User: The target is an HTH LytTR-type domain-containing protein from Nostocales, possibly just one domain of it, and the binder is a 70-residue minibinder.

Target: MYTDVRSQSFFNRISNLVLKFYDHGEYVRVCSLEGIEDNLPIVSRYELDNGLKRLTKDYGFIHIQEEHYYLNINLVKSIRRGTNIDGKPVCYAQPRFYVKGVKLEELELPIKYFPLIQKALHIKR

Starting binder: SRRQLERKLRQLQNDLRFYRRARRMVKTPAWAELLAARGPDAQQRAIRRVEEEIAATEAKIARVRRKLAQ

Modelled complex:
């Protein structure tokens, strides 16, 4: 999916369909609610960077810096605190939708994102 | 817990399958052509990035498997 990140309809479409994406420098990994994962080459670094700023500022994406991806809070159902496999405190975000009747796996996030996401979920209710 | 480890392993195995598929895709002429707009090195940078992700994912899988064997 090559994006014209200047388009309003593009941002609305991304906000409704894409759960998260990874910026791998020369390509992105896109993870949709439909369970489809795809690779897209980054044709313009400048346009993608501007679009990422727009997504985080105006379209409900949060940059999860430690994991190198952007998470769409509009598609998160709930968040809970917990511990990871190393015994460290983390939070777990549950995606809002299921693919083919299968519940999508919770996303493990650094604990510092818990207050931000919890607040965002209360506002969007 | 064992359930957490099994879930993590499943997630990592999916990531590995994805990045192995990505490795094949970034080597295709179609991707090379699209990446050429970013300079003569872009395809090779993408290949290196994918190989790094594969190696990192394989290392994480090995660690989880060691924990499951305990």
């Amino acid at each position: 999916m090559y994006t014209d990140v200047r388009s309003q309809s593009f941002f609305n479409r991304i906000s409704n369909l894409v759960l998260k994406f990874y910026d791998h420098g020369e390509y992105v990994r896109v993870c949709s609610l439909e369970g489809i994962e795809d690779n897209l080459p980054i044709v313009s670094r400048y346009e993608l960077d501007n679009g990422l700023k727009r997504l985080t500022k105006d379209y409900g994406f949060i940059h999860i810096q430690e994991e190198h991806y952007y998470l769409n809070i509009n598609l998160v159902k709930s968040i809970r605190r917990g511990t990871n496999i190393d015994g460290k405190p983390v939070c777990y975000a549950q995606p809002r939708f299921y693919v083919k009747g299968v519940k999508l796996e919770e996303l493990e996030l650094p604990i510092k994102y818990f207050p931000l996401i919890q607040k965002a979920l209360h506002i969007k209710r | 817990s064992r359930r957490q480890l099994e879930r993590k392993l499943r997630q990592l195995q999916n990531d590995l399958r994805f990045y192995r598929r990505a490795r094949r895709m970034v080597k295709t002429p179609a991707w090379a052509e699209l990446l050429a707009a970013r300079g003569p090195d872009a395809q090779q940078r993408a290949i290196r990035r994918v190989e790094e992700e594969i190696a990192a994912t394989e290392a994480k899988i090995a660690r989880v498997r060691r924990k499951l064997a305990q």

What is the site like?

Reply: It is mostly strands and loops. The binder's three helices meet target residues H24 to R29 and E37 to R45, which mix charges, rings and exposed backbone. Near its ends, the binder also reaches target T83, I85, D86, Y92 and E105. All structures and binding effects here are computed, not measured, and reflect how a structure prediction model judges the interface.

User: With the starting binder as the baseline, what does N to H at position 14 do?

Reply: The mutant is predicted to bind better and becomes the baseline. Binder N14, in the first helix, has no steady partner. Histidine lies against target E37 and hydrogen bonds to it, so the gain probably comes from putting an idle position to use beside an acidic group.

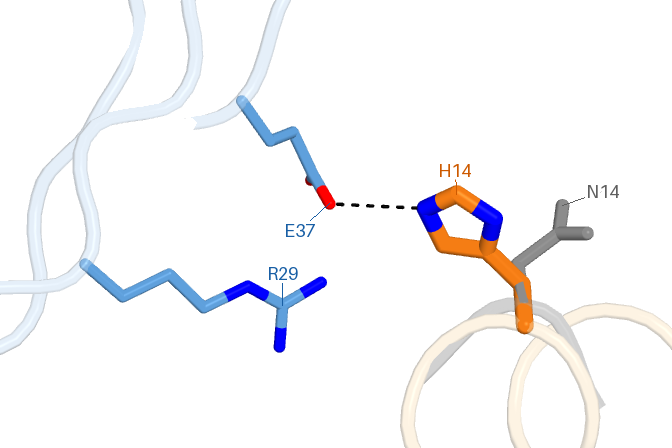
N to H at position 14 near target R29 and E37, with the old side chain gray, the new one orange and target residues blue. Here and below, any dashes link polar atoms that lie close in one sampled model; the discussion ignores those that don't recur across predictions.

User: What about R to L at position 38?

Reply: It ranks far lower, so arginine stays. From the second helix, binder R38 hydrogen bonds to the backbone of target G25 and I42, forms a salt bridge with E26, and rests against I42, V43 and R45. Leucine can make none of those polar bonds. The mutant has no reliable modelled placement, which suggests that arginine anchors the binder.

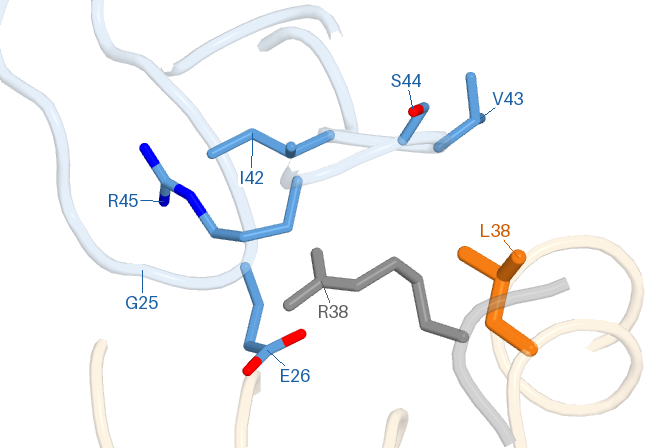
R to L at position 38, overlaid on the baseline pose, with target G25, E26 and I42 to R45.

User: And Q to I at position 4?

Reply: This one is predicted to bind worse, and Q4 is kept. Near the start of the first helix, the glutamine hydrogen bonds to target Y92 and the backbone of T83. Isoleucine has no amide to do that and only grazes target I85, apparently a poor exchange. Binder H14 also loses its close fit against target E37.

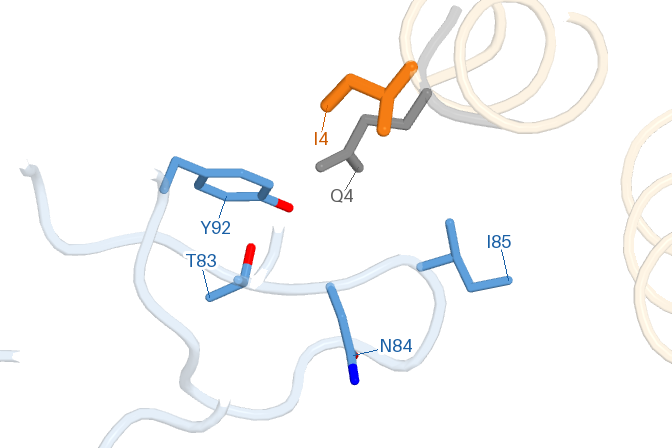
Q to I at position 4, with target T83, N84, I85 and Y92.

User: How does M to H at position 25 fare?

Reply: Far better binding is predicted, making this the new baseline. Binder M25, in the first helix, hardly reaches target N39. Histidine both sits against it and hydrogen bonds to it, and a polar ring seems a better match for that amide. The gain comes even though binder H14 fits less closely against target E37.

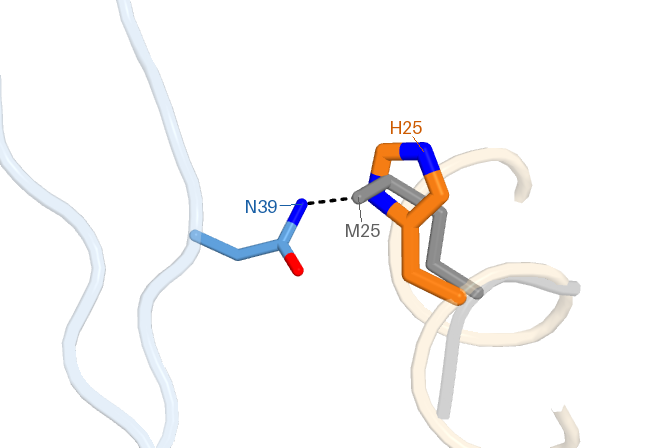
M to H at position 25, with target N39.

User: What happens with V to A at position 50?

Reply: The mutant ranks higher and takes over as the baseline. Binder V50, in the third helix, leans on target Y27, while alanine only brushes it. Elsewhere, binder L35 gains contact with target E26 and binder R49 hydrogen bonds to target H24, while binder R7 leaves target E105. A smaller side chain may let its neighbors settle differently, and alanine also suits helices better than valine.

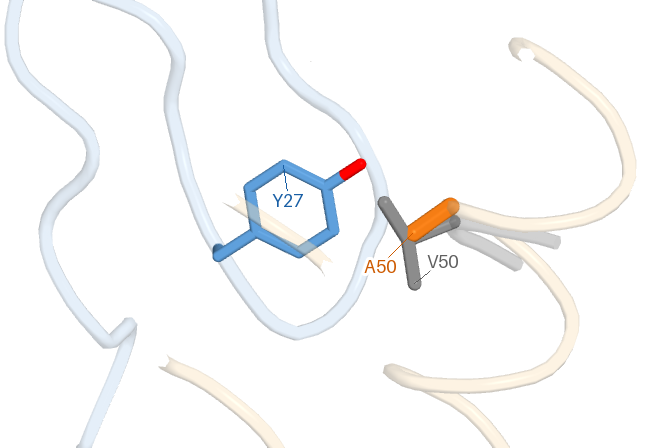
V to A at position 50, with target Y27.

User: What does D to E at position 15 do?

Reply: It is predicted to bind far worse, so D15 remains. This first-helix aspartate forms a salt bridge with target R29. Glutamate keeps the bridge and even adds close contact, so the contacts don't explain the drop. The longer side chain may fit the spacing poorly.

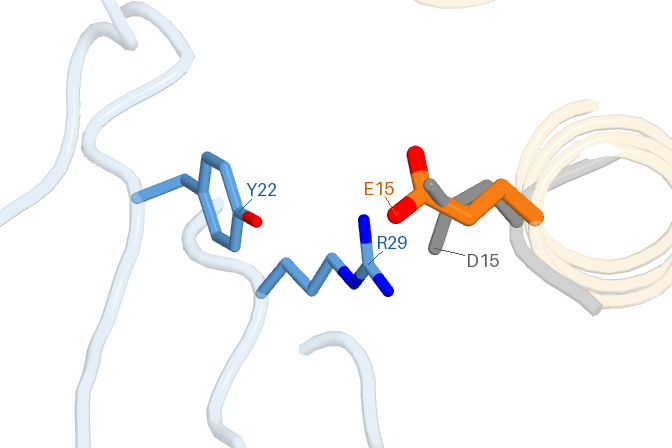
D to E at position 15, with target Y22 and R29.

User: And Y to F at position 19?

Reply: That ranks far lower, and the baseline holds. Binder Y19, in the first helix, lies against target H24 and R29 and hydrogen bonds to both. Phenylalanine lacks the hydroxyl and keeps only the nonpolar contact with H24. Binder R49 and E53 gain hydrogen bonds to that histidine, but they apparently can't compensate.

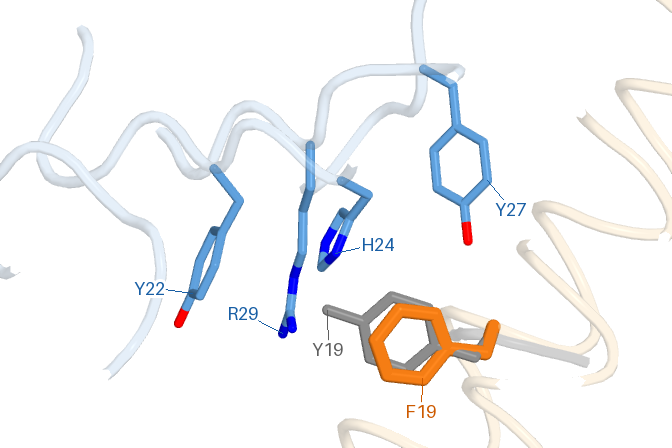
Y to F at position 19, with target Y22, H24, Y27 and R29.

User: How does R to L at position 38 do on the current baseline?

Reply: Again it ranks far lower and is dropped. The model cannot place the mutant with confidence once the arginine's bonds to target G25, E26 and I42 are unavailable. Leucine would relieve the like-charge pairing with target R45, but those bonds seem to matter much more, even with the other gains in place.

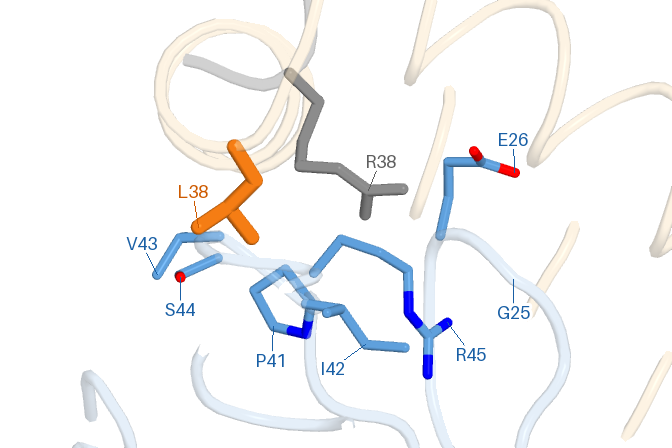
R to L at position 38, overlaid on the baseline pose, with target G25, E26 and P41 to R45.

User: What about H to D at position 25?

Reply: Predicted binding is far worse, so histidine stays. Aspartate loses the hydrogen bond to target N39 and scarcely meets it. Binder F18 gains a backbone hydrogen bond to N39 but loses its snug contact with target D38 and N39. Since methionine also trails histidine, the position seems to need both reach and a suitable hydrogen-bonding group.

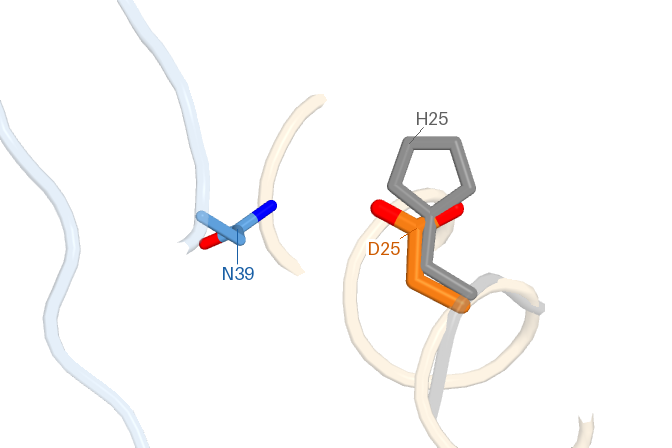
H to D at position 25, with target N39.

User: And A to P at position 37?

Reply: The mutant is predicted to bind better and is carried forward as the baseline. Alanine and proline both just skim target V43 from the second helix, so the contacts offer no explanation. Proline restricts the backbone and might help position binder R38 next door, but that is a guess.

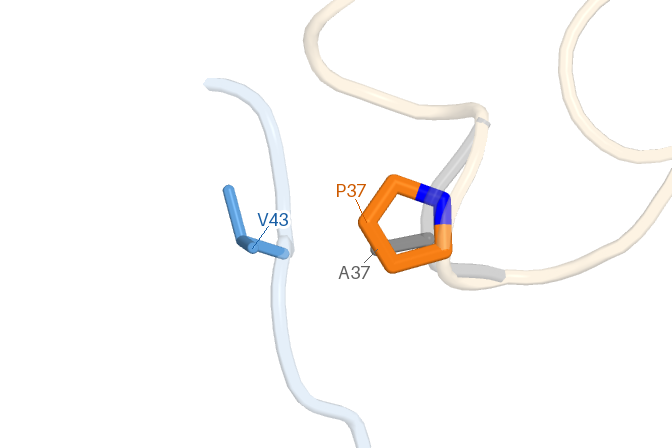
A to P at position 37, with target V43.

User: What does D to L at position 15 do?

Reply: It ranks far lower, leaving the baseline unchanged. Uncharged leucine gives up the salt bridge and makes only glancing contact with target R29. Binder Y19 also loses its close fit against R29, and binder R38 its bond to target G25. Together with the glutamate result, this suggests that both charge and short length matter.

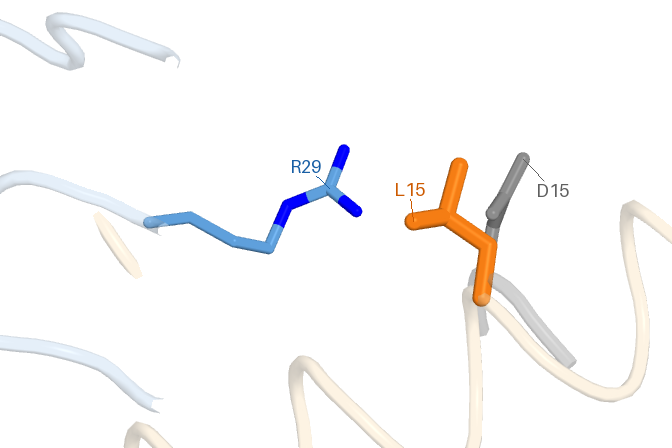
D to L at position 15, with target R29.

User: How about R to Q at the binder's position 45?

Reply: Far worse binding is predicted, and arginine is retained. Binder R45, in the third helix, forms a salt bridge with target E26. Glutamine still touches E26 but cannot pair with its charge, the likely cause of the drop. Binder L35 also slips off E26, and binder R38 loses its bond to target G25.

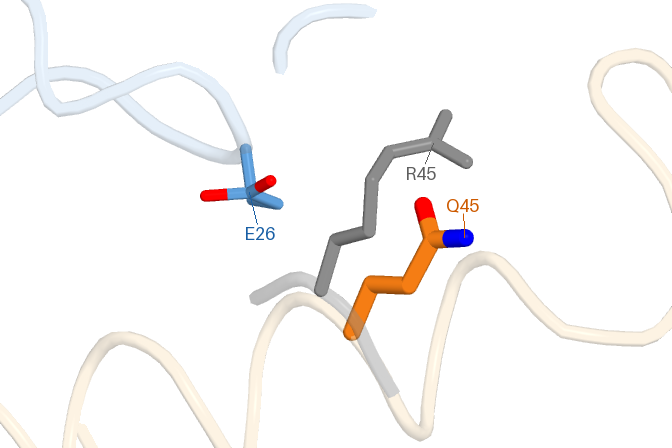
R to Q at binder position 45, with target E26.

User: What does Y to F at position 19 do now that the baseline has P37?

Reply: It ranks lower, though less steeply than before, and Y19 stays. Phenylalanine again touches target H24 but gives up the hydrogen bonds to H24 and R29. Binder R38's bond to target G25 goes too. A loss in both backgrounds points to the hydroxyl as a real contributor in the model.

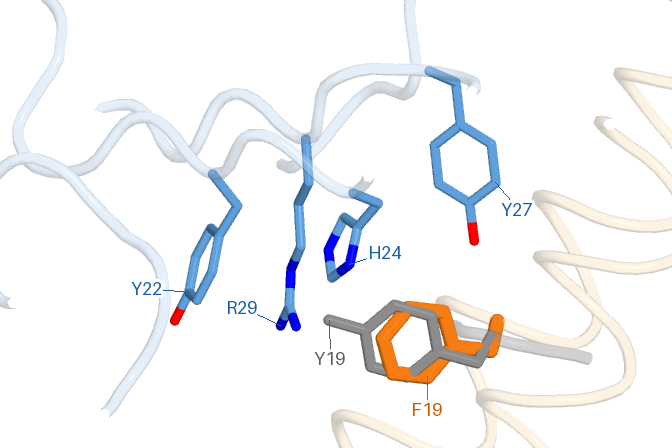
Y to F at position 19, with target Y22, H24, Y27 and R29.

User: And L to Y at position 35?

Reply: This mutant is predicted to bind worse and isn't kept. Binder L35, in the second helix, rests against target E26. Tyrosine keeps that contact, hydrogen bonds to the E26 backbone and reaches target P41, so its own contacts don't account for the result. Binder R38 loses contact with target R45, hinting that the larger ring disturbs its neighbors.

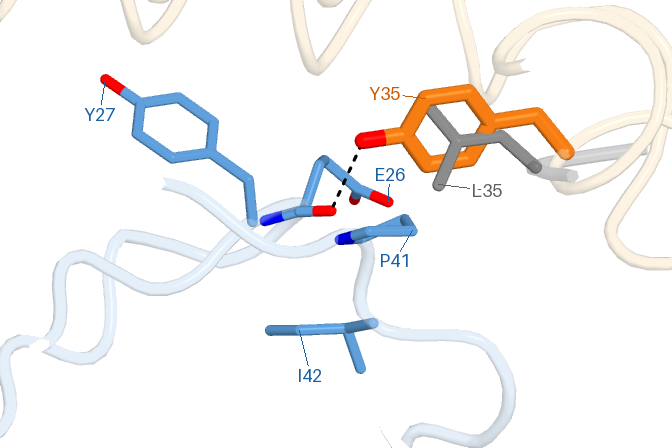
L to Y at position 35, with target E26, Y27, P41 and I42.

User: What happens with V to E at position 64?

Reply: It ranks far lower, so valine remains. Binder V64, in the third helix, only lightly touches target I85, yet the glutamate mutant has no dependable placement. So faint a contact explains little. A negative charge may be unwelcome near target I85 and D86, or it may disrupt the packing of the binder's own helices.

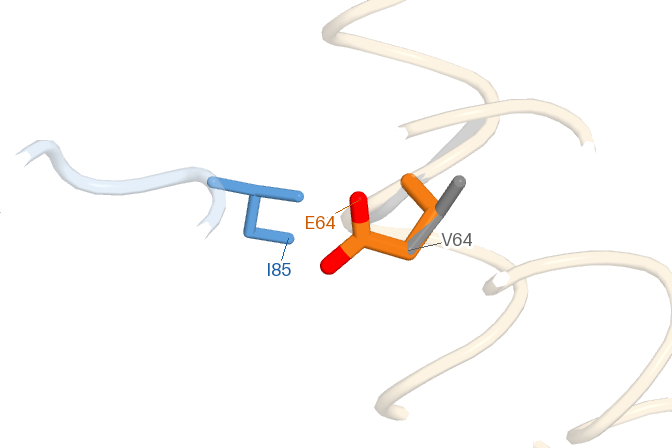
V to E at position 64, overlaid on the baseline pose, with target I85.

User: What about L to R at position 34?

Reply: The mutant ranks about level, and the baseline stands. In the second helix, both side chains lie against target P41, with arginine's long carbon stem probably standing in for leucine. Binder A50 gains contact with target Y27, while binder H25 fits less closely against target N39.

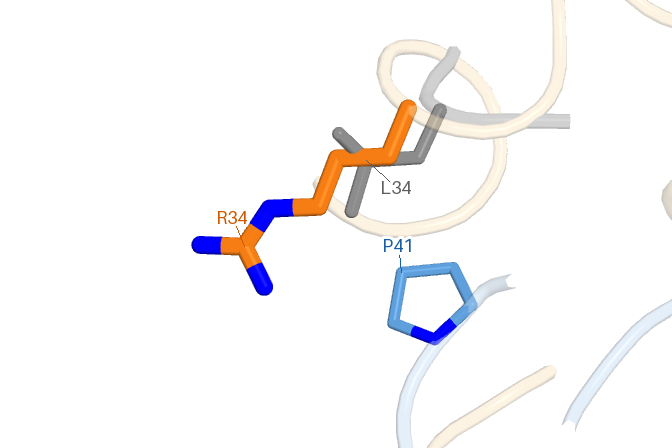
L to R at position 34, with target P41.

User: Which design is best overall?

Reply: The one combining N to H at position 14, M to H at position 25, A to P at position 37 and V to A at position 50. It is predicted to bind far better than the start, and its interface is modelled with confidence.

Final binder: SRRQLERKLRQLQHDLRFYRRARRHVKTPAWAELLAPRGPDAQQRAIRRAEEEIAATEAKIARVRRKLAQ

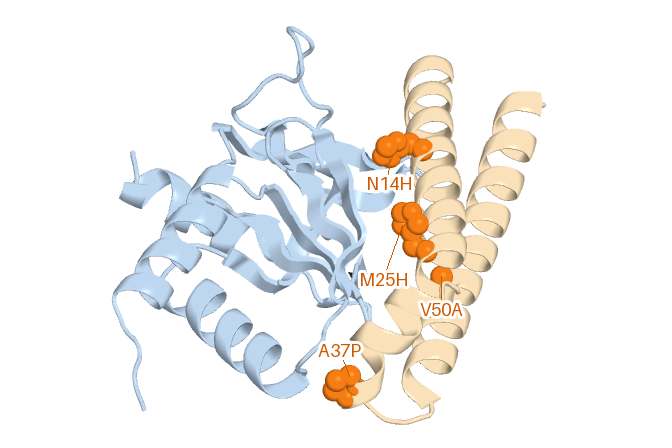
The final complex, with the target pale blue, the binder pale orange and side chains that differ from the start as orange spheres.

User: So what does this target want from a binder?

Reply: The predictions favor precisely placed polar groups. Binder R38 and R45 supply positive charge to target E26, and R38 also bonds to exposed target backbone. Target R29 is best served by the short acid of binder D15 and the hydroxyl of binder Y19, which also engages target H24. Histidines at binder positions 14 and 25 suit target E37 and N39, and binder Q4 provides an amide for target T83 and Y92.

Binder F18 and W31 lie across the strand around target N39, and binder R63 and K67 pair with target D86, though no mutant tests these. The predictions also favor a small alanine at binder position 50 and proline at 37, while 34 accepts leucine or arginine.

They argue against stripping the charge or hydrogen-bonding groups from binder positions 4, 15, 19, 38 and 45, lengthening the acid at 15, placing an acid at 25 or 64, or swapping leucine for the bulkier tyrosine at 35.